The target was an M67 family metallopeptidase from Helicobacter.

Target sequence: MCLKLSTQHYQALLEHATKDSKLECCGYLLGYSQQNQNILNSIYPMRNAHSFPQTHFAFVPQEQLQVFHHCKSQNLQIIGIYHSHPSSPPIPSKEDLRFAYFEELSFLIISLQYGINLASYRISHNHTREERIEILGNSLR

Starting nanobody, numbered sequentially rather than by an antibody scheme: QVQLQESGGGLVQPGGSLRLSCAASGTTRRSLIMGWYRQAPGKERELVASIFAPDTPYYAESVEGRFTISRDNVKNTLYLQMNSLKPEDTAMYYCRDFESGSWGQGTQVTVSS

All structures and effects of substitutions described here were inferred by computation rather than measured.

The first mutant, I33G, removed a CDR1 side chain that rested against the target's Phe68. The prediction was a large gain in affinity, and it became the current lead. Gly33 only grazed Phe68, but the binder's Leu32 now packed there and its Tyr58 hydrogen-bonded to the target's Gln62. Removing the branched side chain may have let the surfaces settle together.

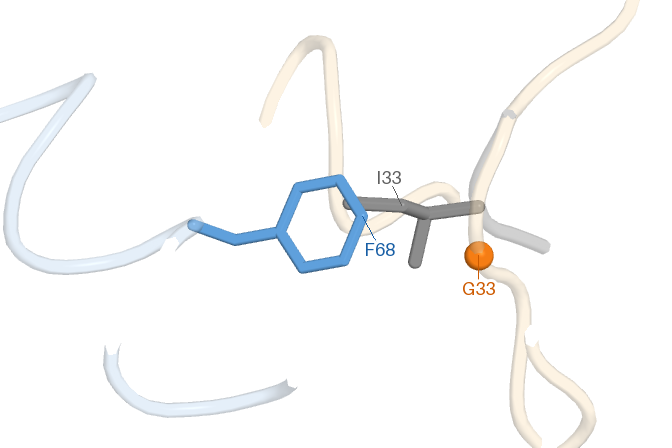
I33G beside the target's Phe68, with the old side chain gray, the new residue orange and the target blue. The close-ups each come from a single predicted structure, whose polar contacts are dashed; the text goes by what most predictions agree on, which may be fewer bonds.

In P54G/T56S/P57A/G101D, only Pro54 had held steady contacts, with the target's Arg98 and Phe99. The combination improved predicted binding and became the current lead. Ser56 hydrogen-bonded to the target's Gln64, and Asp101 in CDR3 formed a salt bridge with its Lys72. Gly54 and Ala57 made only glancing contacts, and Tyr58 lost its hydrogen bond. The new polar pairings plausibly helped, although neither was isolated.

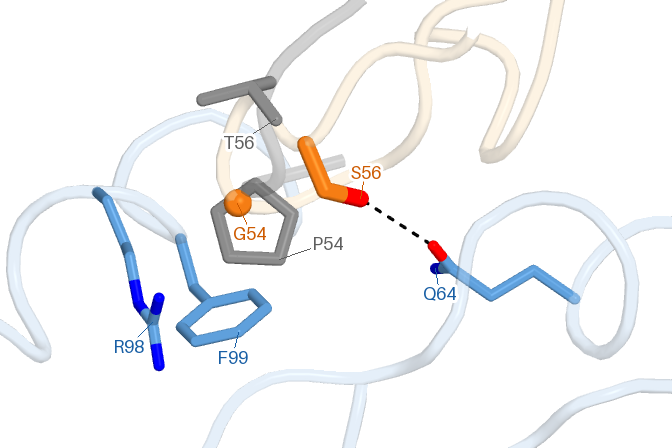
P54G and T56S with the target's Gln64, Arg98 and Phe99.

G33S/A57G/Y58R altered two lightly engaged residues and Tyr58, which lay against the target's Pro61 and Gln62. Following these substitutions, the modelled complex was much less stable. Ser33 packed on Phe68, and Arg58 hydrogen-bonded to the target's Phe59 backbone, but the pose shifted. The binder's Leu32 left Phe68 and Ser56 lost its hydrogen bond, so the new contacts apparently displaced more useful ones.

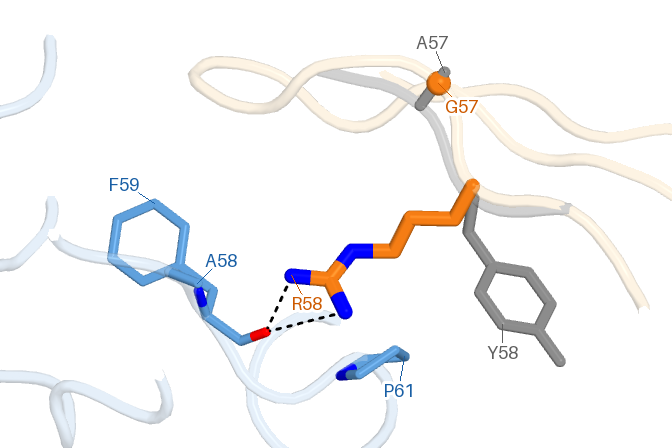
Y58R and A57G, superimposed, near the target's Ala58, Phe59 and Pro61.

L32R/F52W/A53P/G54I changed the middle of the interface. Leu32 had contacted the target's Phe68, Ile78, Phe102 and Leu105; Phe52 its Pro61, Gln64, Leu65 and Phe68; and Ala53 its Phe99 and Phe102, which Gly54 also brushed. A large loss of affinity was predicted. Trp52 kept the same partners, Pro53 and Ile54 found new ones, and Arg32 paired with the target's Glu104, but the pose shifted. Placing a charge where leucine had filled a hydrophobic patch was one likely cost.

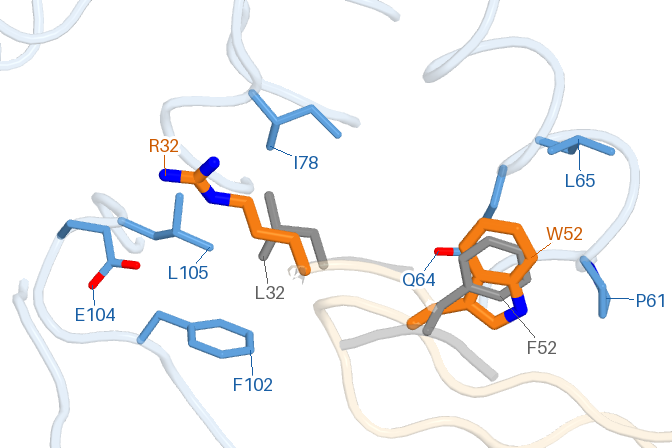
F52W and L32R among the target's Pro61, Gln64, Leu65, Ile78, Phe102, Glu104 and Leu105.

R30K/S31R/D101T replaced Arg30, which packed on the target's Phe102, Ser31, which skimmed it, and Asp101, the partner of its Lys72. The mutant greatly weakened predicted binding. Lys30 and Arg31 made only marginal contacts, while Thr101 touched Lys72 without complementing its charge. Both the looser packing and the missing salt bridge may have contributed.

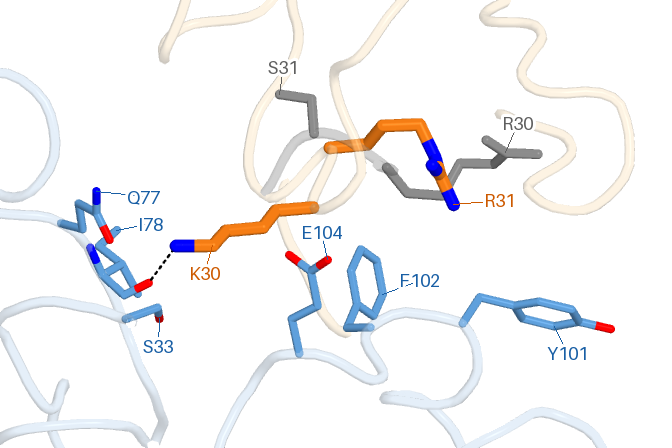
R30K and S31R near the target's Gln77, Ile78, Phe102 and Glu104.

R29G/S56T/Y58I/D101L involved binder residues that met the target's Glu104, Gln64, Pro61 with Gln62, and Lys72, respectively. The resulting complex was predicted to be far less stable. Thr56 preserved the hydrogen bond, but Gly29 had no steady partner, Ile58 kept only Pro61, and Leu101 could not form a salt bridge. Several peripheral supports seemed to have gone at once.

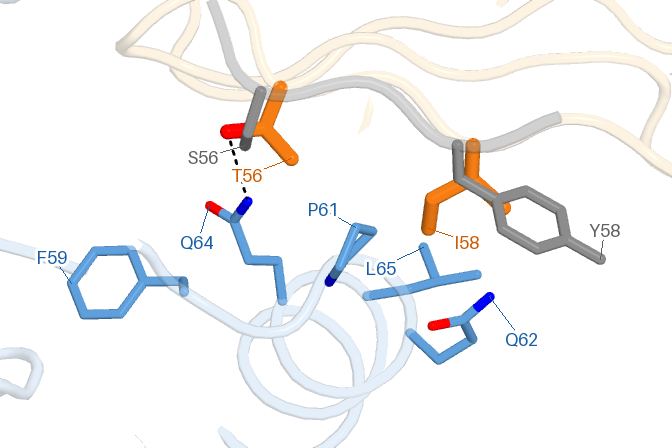
Y58I and S56T with the target's Pro61, Gln62, Gln64 and Leu65.

In R30I/G54Y/R96S, Arg30 had packed on the target's Phe102, while Gly54 lay loosely by its Arg98, Phe99 and Phe102, and Arg96 by its His69. The computed result was a loss of affinity. Ile30 added the target's Tyr101 and Tyr54 reached its Phe57 and Phe99, whereas Ser96 had no steady contact. The binder's Ala53 lost Phe99 and its Val74 lost Tyr101, suggesting that added bulk disturbed existing packing.

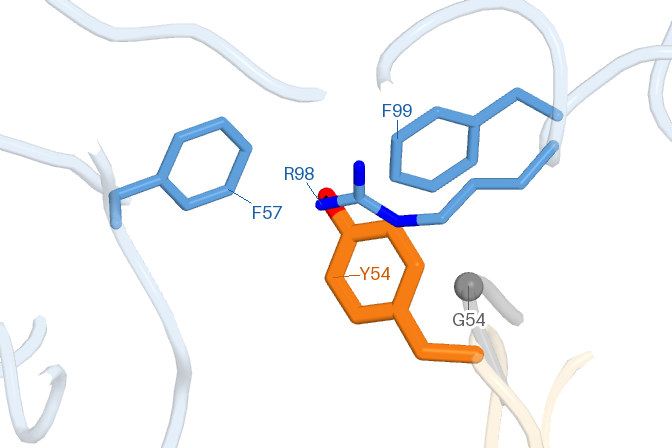
G54Y near the target's Phe57, Arg98 and Phe99.

A53E lengthened a CDR2 residue lying against the target's Phe99 and Phe102. It had essentially no effect on predicted binding and was not retained at this stage. Glu53 kept both contacts, packed on the target's Tyr28 and Ile81, and hydrogen-bonded to Tyr28 and Gln64. The cost of stripping water from a carboxylate may have offset these additions.

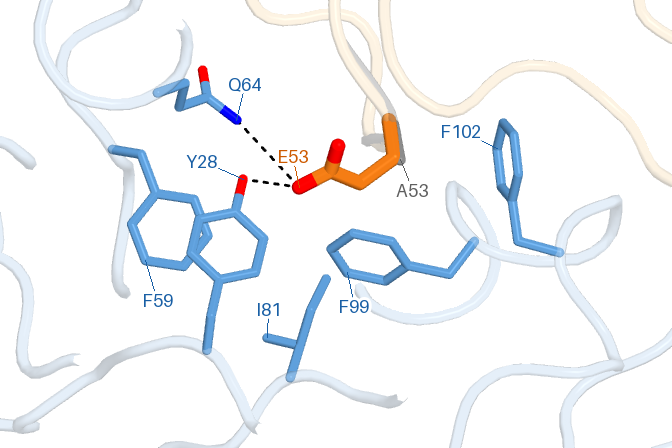
A53E among the target's Tyr28, Gln64, Ile81, Phe99 and Phe102.

S31K/F52L/A53S/A57L replaced two marginal residues together with Phe52, spanning the target's Pro61 to Phe68, and Ala53, against its Phe99 and Phe102. Afterwards, the modelled complex was much less stable. Ser53 hydrogen-bonded to the target's Tyr28 and Gln64 but lost Phe102, Leu52 fell short of Phe68, and Lys31 and Leu57 remained marginal. The hydrogen bonds apparently did not compensate for the lost aromatic packing.

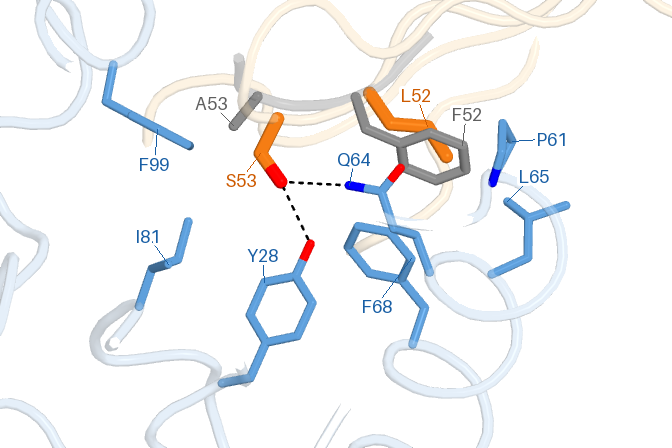
F52L and A53S with the target's Tyr28, Gln64, Leu65, Phe68 and Phe99.

L32W/F52R/A53I/E99F altered three residues around the target's Phe68 and Phe102, along with Glu99, which also leaned on Phe68. Predicted affinity fell sharply. The binder could not be placed reliably, so its contacts offered no explanation, although crowding and a charge on a hydrophobic surface were plausible causes.

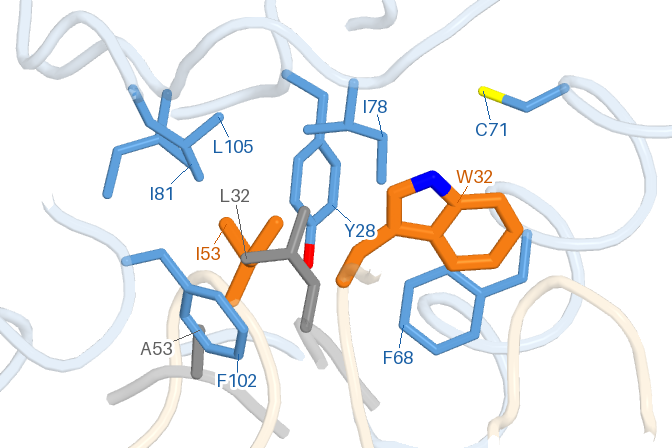
A53I and L32W near the target's Tyr28, Phe68, Ile78, Phe102 and Leu105.

R30P replaced the CDR1 arginine resting on the target's Phe102. It left predicted binding about the same, and the current lead stood. Pro30 packed on both Tyr101 and Phe102 of the target, suggesting that a compact ring could serve here without a positive charge.

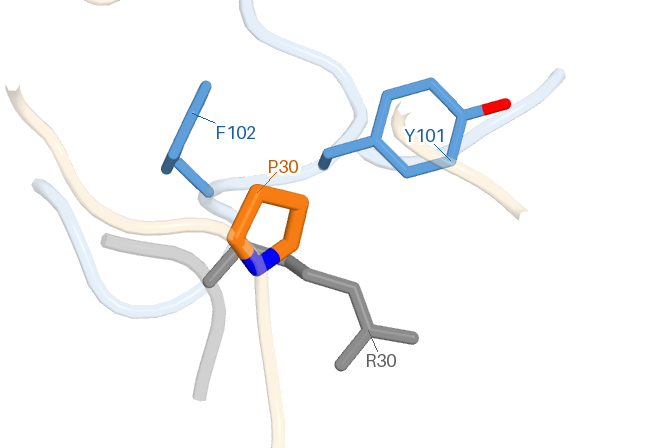
R30P beside the target's Tyr101 and Phe102.

E99N shortened and neutralized the CDR3 residue lying against the target's Phe68. Following this substitution, the modelled complex was less stable. Asn99 scarcely reached the ring, so the length of glutamate probably mattered, although a role for its charge could not be excluded.

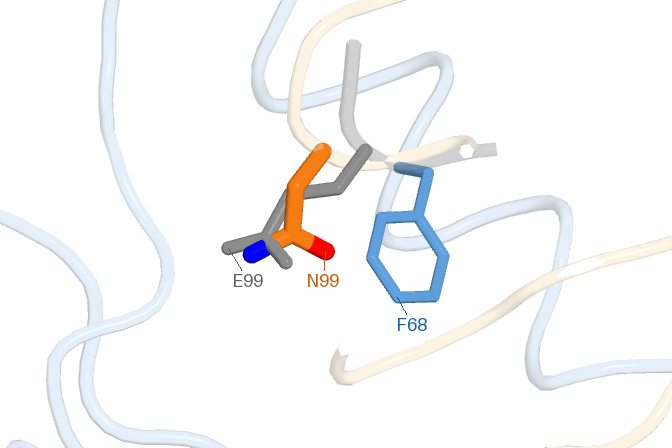
E99N beside the target's Phe68.

R30P/A53E/D55G combined the earlier substitutions near the target's Phe99 and Phe102 with removal of Asp55, which had no steady contact. A gain in affinity was predicted, and this mutant became the current lead. Pro30 and Glu53 repeated their earlier contacts, Gly55 made none that persisted, and the binder's Arg29 now also packed on Phe102. Glycine may have relaxed the loop or removed repulsion near Glu53, but D55G was never examined alone, and the gain could have required the combination.

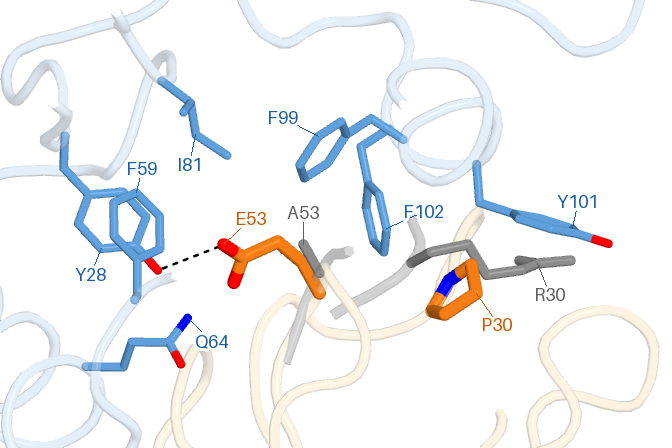
A53E and R30P with the target's Tyr28, Gln64, Ile81, Phe99, Tyr101 and Phe102.

R29I replaced an arginine that packed on the target's Phe102 and formed a salt bridge with its Glu104. It greatly weakened predicted binding. Ile29 had no steady contact, the pose shifted, and the binder's Glu53 lost its hydrogen bond to the target's Gln64. Arginine's reach and charge appeared to anchor this edge.

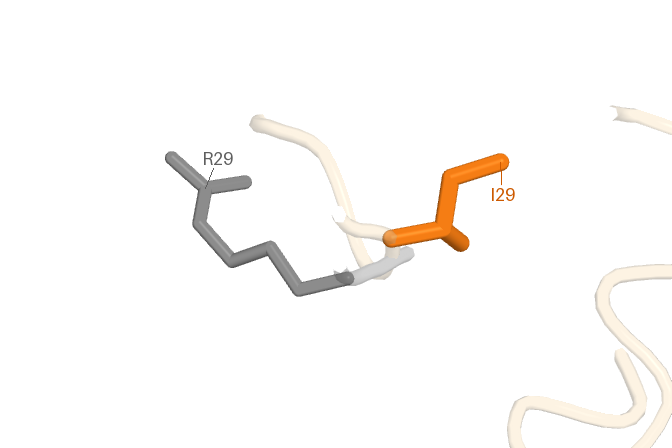
R29I, superimposed on the preceding binder model.

In P30S/E53A/G54P/D101N, Pro30 had packed on the target's Tyr101 and Phe102, Glu53 had bonded to its Tyr28 and Gln64, Gly54 had grazed its Arg98 and Phe99, and Asp101 had paired with its Lys72. The new complex was predicted to be far less stable. Pro54 packed extensively and Ala53 made a backbone hydrogen bond to Tyr28, but Ser30 and Asn101 were left with slight contacts, and Ser56 lost its hydrogen bond. These scattered losses probably outweighed the gains.

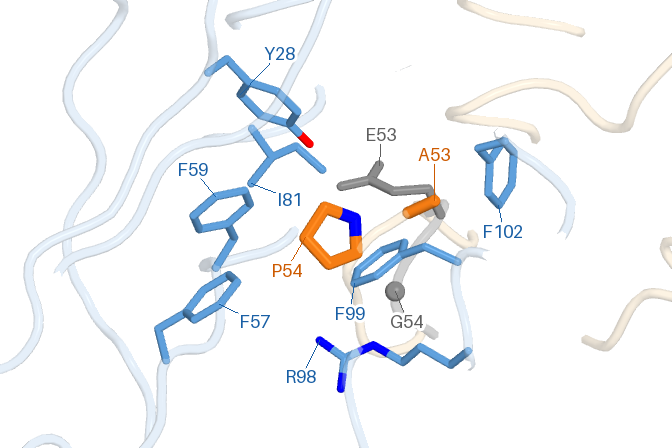
E53A and G54P among the target's Tyr28, Phe59, Ile81, Phe99 and Phe102.

R29L again replaced the arginine engaging the target's Phe102 and Glu104. The prediction was a large loss of affinity. Leu29 found no steady partner and the binder adopted a different pose. As with isoleucine, a shorter hydrophobic chain seemed unable to stand in for the long, charged one.

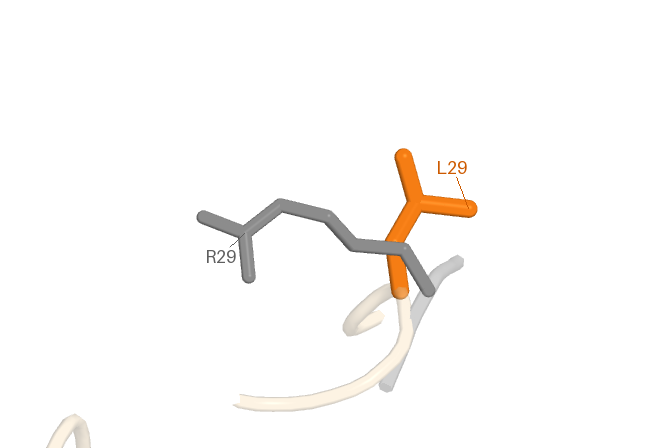
R29L, superimposed on the preceding binder model.

S31L/F52P/Y58D changed Ser31, at the margin of the target's Phe102, and the two aromatic residues covering its Pro61 and nearby helix. It severely weakened predicted binding. No reliable pose emerged and new contacts could not be assigned, but removing both rings plausibly stripped away much of the CDR2 packing.

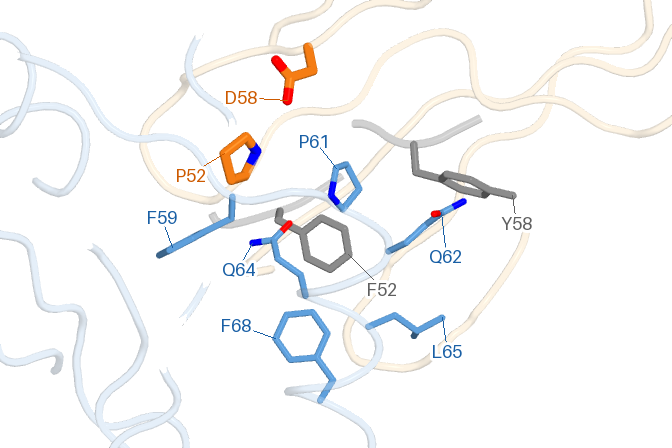
F52P and Y58D near the target's Pro61, Gln62, Gln64, Leu65 and Phe68.

The best design overall was the lead established by R30P/A53E/D55G, which also carried I33G and P54G/T56S/P57A/G101D. Its interface was confidently modelled, and its predicted binding was far better than that of the starting nanobody.

Final sequence: QVQLQESGGGLVQPGGSLRLSCAASGTTRPSLGMGWYRQAPGKERELVASIFEGGSAYYAESVEGRFTISRDNVKNTLYLQMNSLKPEDTAMYYCRDFESDSWGQGTQVTVSS

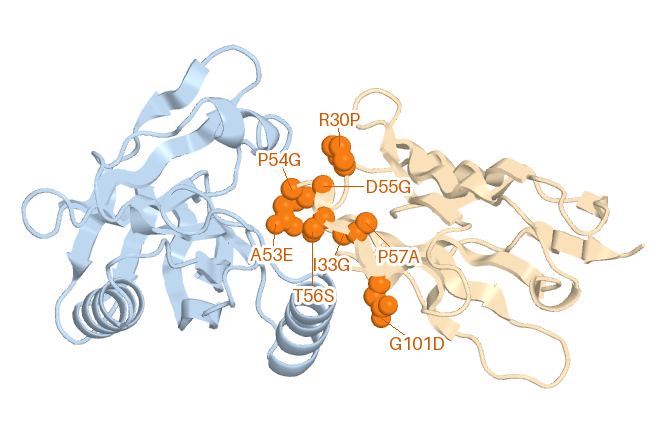
The final complex, with the target pale blue, the binder pale orange and side chains differing from the start as orange spheres.

Taken together, the predictions favored a hydrophobic center with polar anchors at its edges. On the binder, Leu32 filled the patch formed by the target's Phe68, Ile78, Phe102 and Leu105, while aromatic residues at 52, 58 and 98 covered the helix from Pro61 to Phe68. Arg29 paired with the target's Glu104, Asp101 with its Lys72, and Ser56 with its Gln64. Single substitutions gave the firmest support to arginine at binder position 29, glycine at 33 and glutamate over asparagine at 99. Proline at 30 and glutamate at 53 were neutral alone and beneficial only together with Gly55.

The predictions argued against aliphatic replacements for Arg29 and, less directly because the evidence came from combined substitutions, against charge at 32 or 52, bulk at 54, loss of the rings at 52 or 58, and neutralizing Asp101. They favored a binder that preserved its close hydrophobic fit and both salt bridges over one that merely added contacts.